A leucine on a strand of UPF0235 protein K1000chlam4_01067, from Chlamydiota, sits amid the site considered here, with isoleucines and charged side chains nearby. This protein is the target of a 92-residue minibinder. Every structure and every change in binding below comes from computation, with nothing measured.

Target sequence: MLRQTDQGIILSIKVIPKASQNKIVGWEEEFLKIRVAAPPDKGAANRELIRFLARELEIPQREVIILKGETSRKKEILLPTYIAQKIP

Starting binder: QLLEIRREMKKFLEENVPDVGLALVLEPDGTLRVVLRYDGALIYSKEVKVSREEYERIVLRLFEEFKKELERKGEITAEDVKEIVKRIIEGR

This is the structural model for those sequences.
Amino acid sequence: MLRQTDQGIILSIKVIPKASQNKIVGWEEEFLKIRVAAPPDKGAANRELIRFLARELEIPQREVIILKGETSRKKEILLPTYIAQKIP
Amino acid sequence: QLLEIRREMKKFLEENVPDVGLALVLEPDGTLRVVLRYDGALIYSKEVKVSREEYERIVLRLFEEFKKELERKGEITAEDVKEIVKRIIEGR
């Protein structure tokens, strides 16, 4: 799900860990499924997720902020409003 | 207006503390979601109930304290940002 706020957009994602490569898989209900190629260490997976999204959306990494779900596969990500149309 | 102050604060942090990401998201129910990240890692997180007026005051105070810290020390670090954020959010 993609929700507008006056601080940016909030993207609900579901992380599929231990993938062979990073990939935006597609929507499953309100969640955008994202494969993340990182070891099971949660710090590593979160950093790779941020790096991957920043690269795909062509924004700086500091603009990709995990708001919720630090240790969960279901996360909320704060993103700049201007990239909303880049979300598939 | 608050939007302009938020933009200026974001630009200030980008220019002076480039690896820091600060999110201040006010939900309709009055929950302010505060998240501070450094180099992609979570270094502070808090949810507090605030009025719209208190939220606006928090944003203004944060920006003023960040500018004061830079002026006082000649630089401002991620730890400085964390301590200022924590103090203002938890001492309100």

That leucine is the target's Leu67. All substitutions are in the binder, and each trial is compared with the parent, the best design up to that point.

Would p.Arg33Gly strengthen the binder's grip? Arg33, on its second strand, rests against the target's Leu67 and forms a salt bridge with Glu76, but lies near the target's like-charged Arg3.

Prediction: No, it weakens the grip. Gly33 makes no lasting contact. Elsewhere, binder Pro18 and Leu24 gain backbone hydrogen bonds to target Arg62 and Gln7, and binder Glu47 pairs with target Lys68. These apparently cannot make up for a missing side chain.

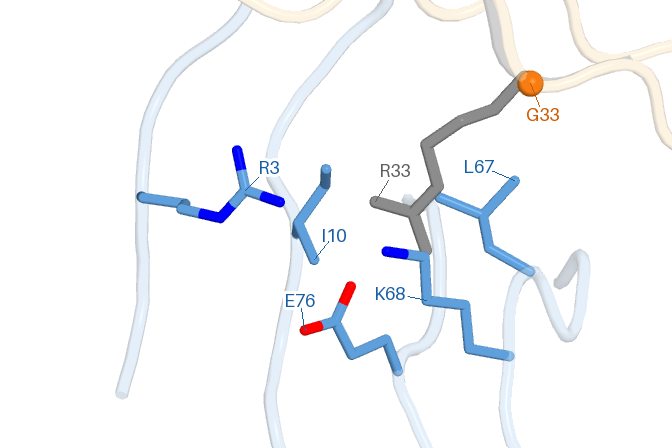
p.Arg33Gly with target Arg3, Leu67, Lys68 and Glu76; close-ups show old side chains gray, new ones orange and the target blue. In every panel, a dashed line is a polar contact in that particular model; the text counts only contacts that most of the models share.

I'm worried p.Leu24Met might wreck binding. Should I be? Leu24, on the first strand, only grazes the target's Gln7.

Prediction: Yes, binding worsens. Met24 forms a backbone hydrogen bond to Gln7, while binder Arg37 loses touch with target Ile65. That bond needs no particular side chain, and methionine may subtly shift how the sheet sits.

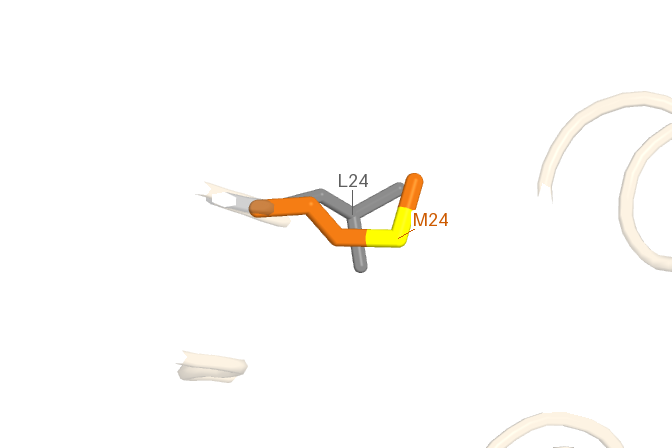
p.Leu24Met, with no target residue near enough to draw.

How would you characterise the impact of p.Glu14Arg on the bound state? Glu14, in the first helix, leans on the target's Arg62 and forms a salt bridge with it.

Prediction: The bound state is essentially unaltered. Arg14 still lies against Arg62 despite the reversed charge, which suggests that the salt bridge brings little net benefit.

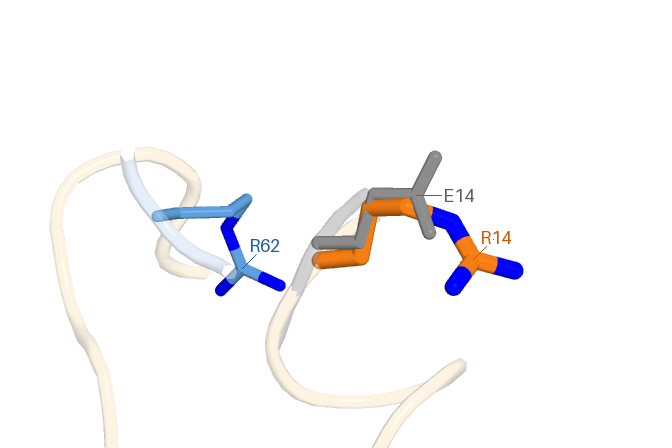
p.Glu14Arg beside target Arg62.

Would p.Arg33Leu tighten the grip? The parent's Arg33 touches target Leu67 and pairs with Glu76, close to the positive Arg3.

Prediction: Yes, it strengthens binding, and this becomes the parent. Leu33 nestles against target Lys68. Binder Leu24 gains a backbone hydrogen bond to target Gln7 and binder Val25 reaches target Thr5, though binder Tyr55 loses its bond to Gln7. Leucine probably relieves repulsion from Arg3 while keeping the nonpolar bulk that glycine lacks.

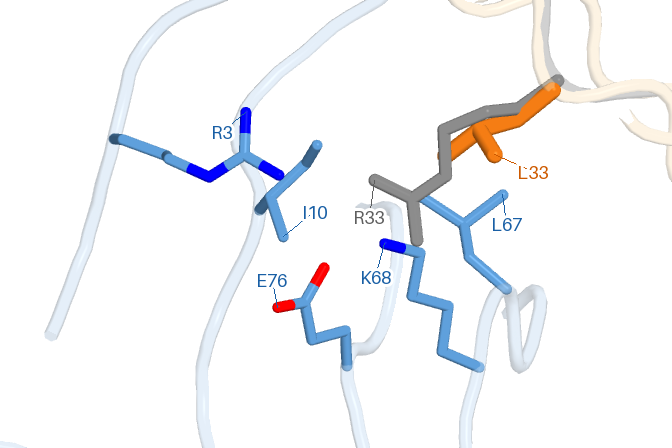
p.Arg33Leu with target Arg3, Leu67, Lys68 and Glu76.

Should I worry that p.Gly40Glu might harm binding? Gly40 sits in a loop and just brushes the target's Ile50.

Prediction: Yes, binding suffers. Glu40 meets target Arg47 and Ile50 but forms no salt bridge. A charge beside isoleucine may be costly, or the loop may need glycine's flexibility.

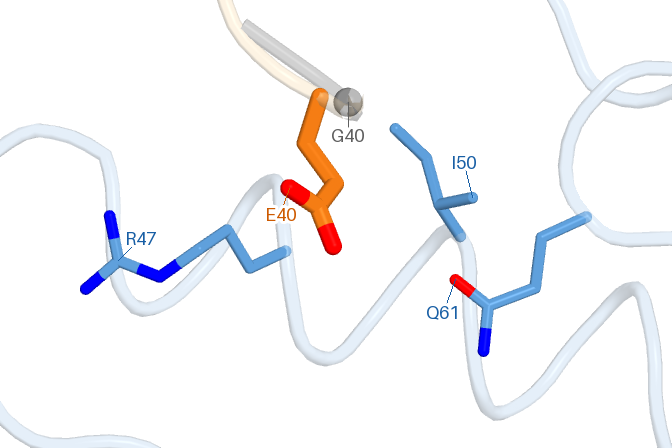
p.Gly40Glu with target Arg47, Ile50 and Gln61.

What do p.Leu13Lys and p.Val35Ile together do to the bound state? Leu13, in the first helix, has no regular partner on the target, while Val35, on the second strand, touches target Leu67.

Prediction: The bound state is greatly destabilised. Ile35 still touches Leu67, and Lys13 puts positive charge near target Arg62. Binder Arg6 loses its hydrogen bond to target Asp6, and binder Glu14 and Val25 no longer rest on target Arg62 and Leu78. Repulsion or crowding could be responsible, but the substitutions cannot be judged separately.

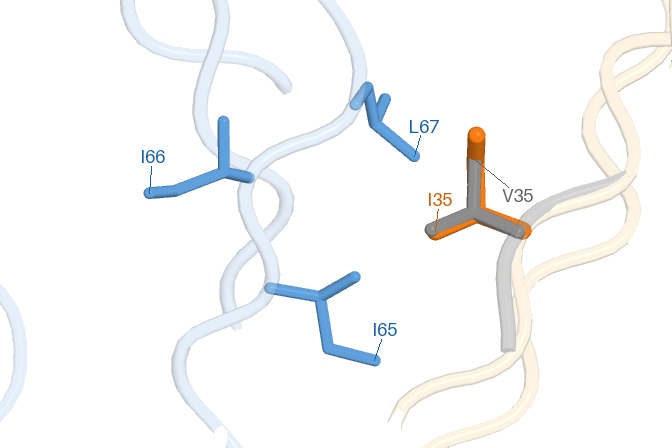
p.Val35Ile with target Ile65, Ile66 and Leu67.

Would p.Glu27Asp improve the hold? Glu27, on the first strand, forms a salt bridge with the target's Arg3 and lies near its like-charged Glu76.

Prediction: No, the hold loosens. Asp27 keeps the bridge. Binder Leu33 gains contact with target Leu67 and binder Tyr55 with target Gln7, but the binder's Leu24 and Val25 lose their links to Gln7 and Thr5. The shorter acid may pull the strand out of position to reach Arg3.

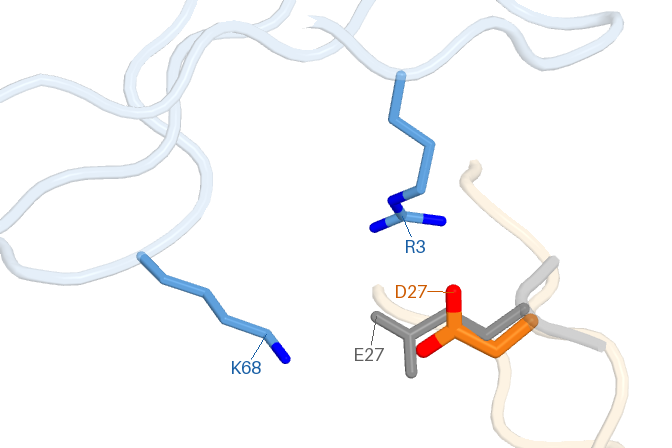
p.Glu27Asp with target Arg3 and Lys68.

I'm worried about p.Val35Phe. Should I be? Val35 lies directly against the target's Leu67.

Prediction: Yes, binding is far worse. The variant has no reliably modelled placement on the target, so its contacts cannot be read. An aromatic ring is plausibly too large for the space valine fills.

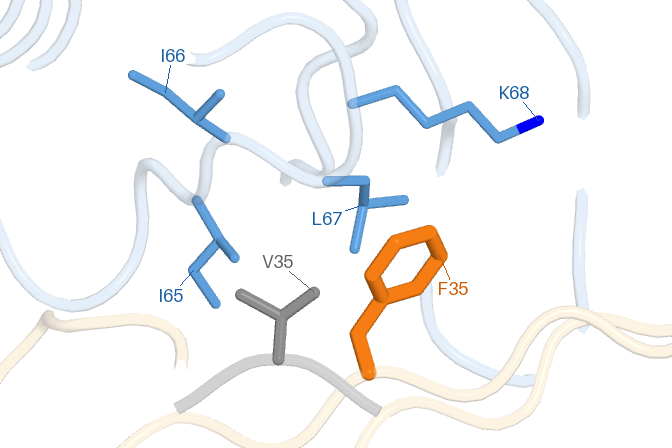
p.Val35Phe with target Ile65, Ile66, Leu67 and Lys68.

How would you characterise the effect of p.Glu14Ala? In the parent, Glu14 touches and pairs with target Arg62, but also sits near the target's negative Glu63.

Prediction: The bound state is stabilised, making this the parent. Ala14 still touches Arg62, and binder Lys10 settles against Glu63, although binder Leu24 and Val25 lose their links to target Gln7 and Thr5. A small neutral residue may suit this spot because glutamate repels Glu63, while arginine would repel Arg62.

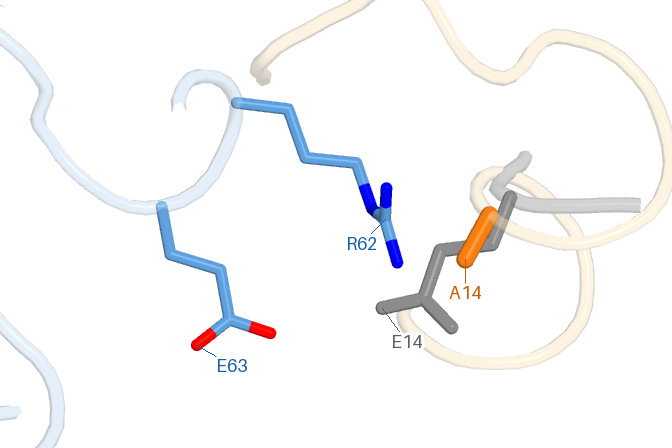
p.Glu14Ala with target Arg62 and Glu63.

Would p.Leu70Val strengthen the grip? Leu70, in the binder's second helix, makes no sustained contact with the target.

Prediction: No, binding stays roughly where it was, and the parent is kept. Val70 is also out of contact, which probably explains the indifference. Binder Glu27 no longer sits near target Glu76, without evident benefit.

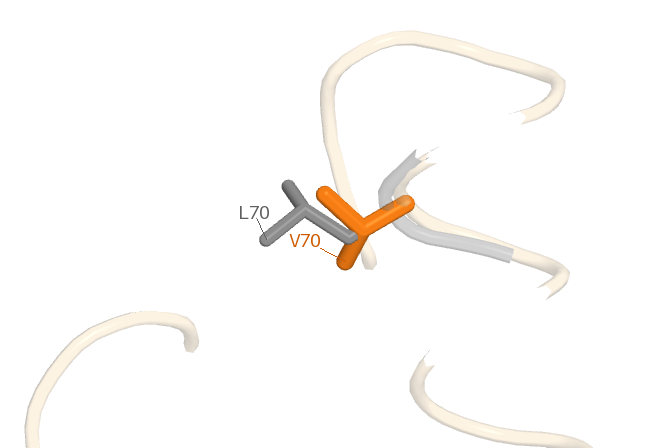
p.Leu70Val, with no target residue within drawing range.

Is there reason to fear p.Arg6Lys? Arg6, in the first helix, forms a salt bridge with the target's Asp6, hydrogen-bonds to its backbone and touches Gln7.

Prediction: No, it seems to leave binding alone, so the parent stays. Lys6 retains the bridge and the Gln7 contact but drops the hydrogen bond. Binder Leu22 and Leu24 gain backbone bonds to Gln7, and binder Glu27 moves away from target Glu76. Arginine's particular head group appears dispensable.

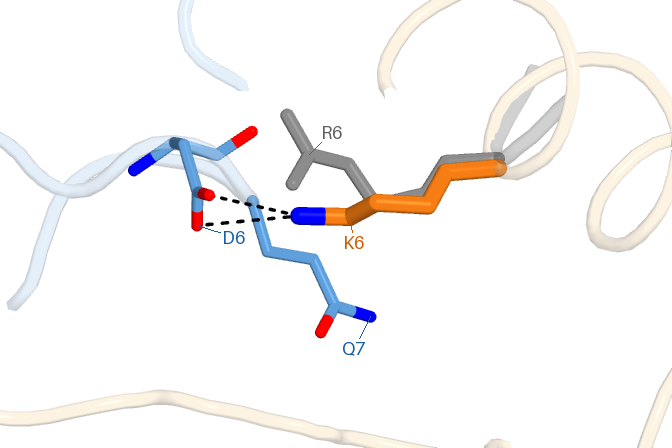
p.Arg6Lys with target Asp6 and Gln7.

How does p.Glu27Leu affect the bound state? In this parent's model, Glu27 is notable only for lying near the target's like-charged Glu76.

Prediction: The bound state is strongly destabilised. Leu27 hardly reaches target Arg3. The contacts do not explain so large a loss, though an acid may complement the target's nearby Arg3 and Lys68 even without a steady bridge.

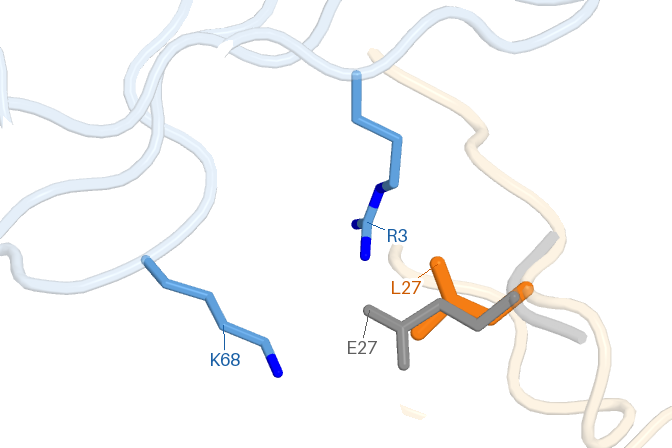
p.Glu27Leu with target Arg3 and Lys68.

Would p.Leu2Phe with p.Arg6Met strengthen the grip? Both lie in the first helix, where Leu2 has no consistent contact and Arg6 touches target Gln7 and holds target Asp6 by a salt bridge and a hydrogen bond.

Prediction: Yes, binding strengthens, and the pair is carried forward. Phe2 lies against Asp6 and Met6 against Gln7. Binder Leu22 and Leu24 gain backbone hydrogen bonds to Gln7, and binder Val25 regains target Thr5. Close nonpolar contact may serve this target loop better than an exposed salt bridge, but neither substitution can be credited alone.

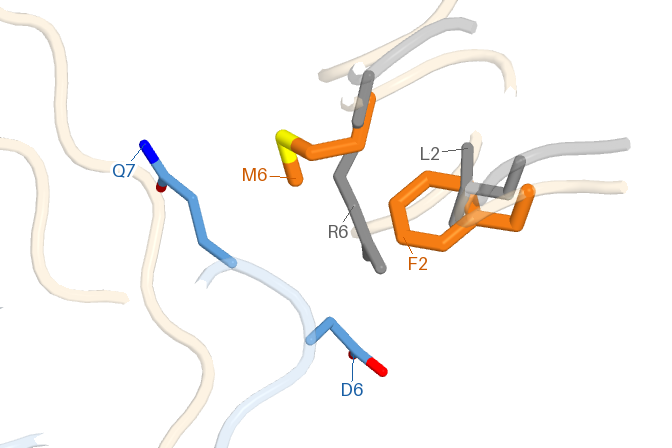
p.Leu2Phe and p.Arg6Met with target Asp6 and Gln7.

I'm worried p.Leu24Pro might damage binding. Should I be? Leu24 now hydrogen-bonds through its backbone to the target's Gln7.

Prediction: Yes, binding declines. Pro24 keeps that bond and presses against Gln7, as does binder Val25, while binder Leu33 reaches target Leu67. However, binder Leu22 loses its bond to Gln7, and Val25 leaves target Leu78. Proline may distort the strand; given the methionine result, leucine's shape seems to help position it.

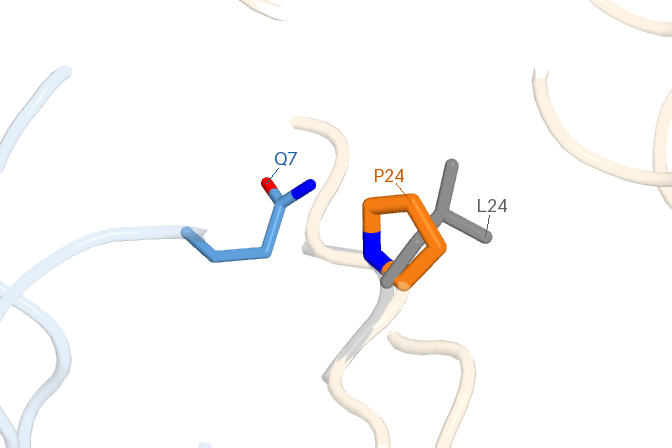
p.Leu24Pro beside target Gln7.

How would you describe the impact of p.Pro18Glu? Pro18, in a loop, only skims the target's Arg62.

Prediction: The bound state is about the same, and the parent stands. Glu18 likewise skims Arg62, and binder Glu27 loses a salt bridge to target Lys68. An opposite charge at the rim apparently adds little when it forms no pair.

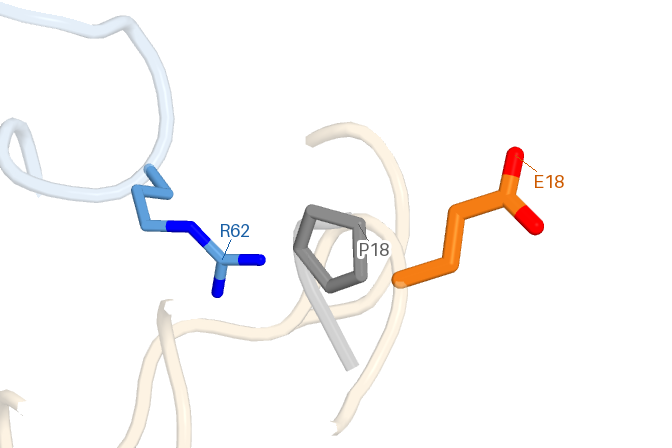
p.Pro18Glu beside target Arg62.

Would p.Glu27Gly firm up the grip? Here Glu27 forms salt bridges with the target's Arg3 and Lys68 while remaining near its Glu76.

Prediction: No, the grip weakens. Gly27 falls out of contact, although binder Leu33 gains target Leu67. Together with the aspartate and leucine results, this suggests that both glutamate's charge and its reach matter.

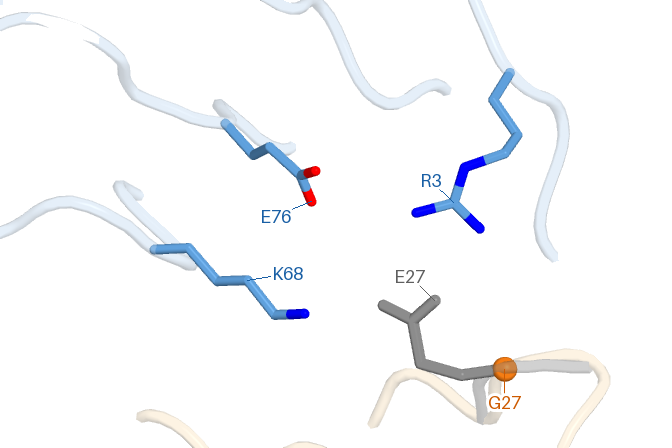
p.Glu27Gly with target Arg3, Lys68 and Glu76.

Should I be concerned about p.Val25Trp with p.Arg37Trp? Val25, on the first strand, touches target Thr5, Leu67 and Leu78. Arg37, on the second, lies along target Ile65 and Ile66, hydrogen-bonds to the Ile66 backbone and pairs with Glu70.

Prediction: Yes, binding deteriorates sharply, and no trustworthy bound arrangement emerges. Tryptophan could overfill Val25's space or forfeit Arg37's polar bonds; this trial cannot tell which matters.

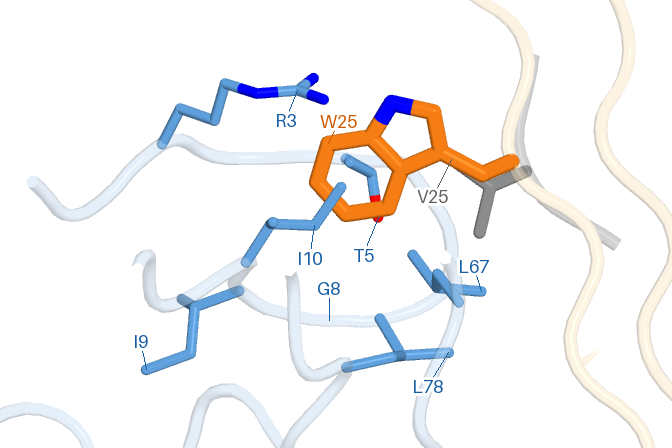
p.Val25Trp laid onto the parent's pose, with target Arg3, Thr5, Leu67 and Leu78 among the residues drawn.

The best design overall carries p.Leu2Phe, p.Arg6Met, p.Glu14Ala and p.Arg33Leu. It is predicted to bind far better than the start, with a confidently modelled interface.

Final binder: QFLEIMREMKKFLAENVPDVGLALVLEPDGTLLVVLRYDGALIYSKEVKVSREEYERIVLRLFEEFKKELERKGEITAEDVKEIVKRIIEGR

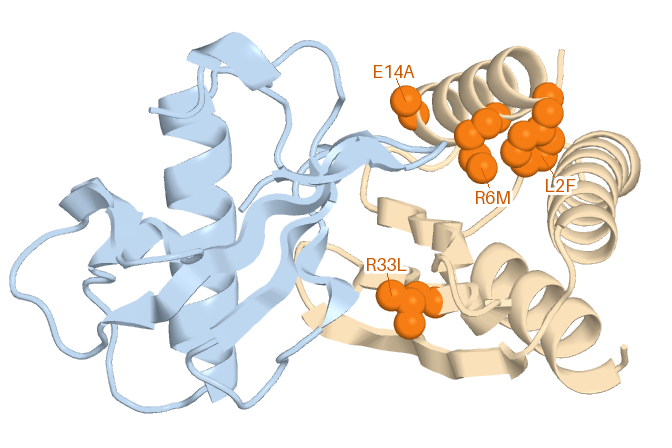
The final complex, target pale blue and binder pale orange, with side chains that differ from the start as orange spheres.

What does this target want from a binder? The predictions favor compact nonpolar side chains over its strands: binder Val25 and Val35 against target Leu67, Leu33 against Lys68, and Ala23, never varied, against Ile65. Around these they favor a long acid at binder position 27, facing target Arg3 and Lys68, and a small neutral residue at 14, beside Arg62 and Glu63. Binder Arg37 reaches target Ile66 and Glu70, though its value is not isolated. At the target's Asp6 and Gln7, they favor binder Phe2 and Met6 as a pair, with Leu22 and Leu24 supplying backbone hydrogen bonds to Gln7.

The predictions argue against an aromatic ring at binder position 35, tryptophans at 25 and 37 together, lysine at 13 combined with isoleucine at 35, glycine at 33 and glutamate at 40. They also favor keeping Leu24 and Glu27 over every replacement tried.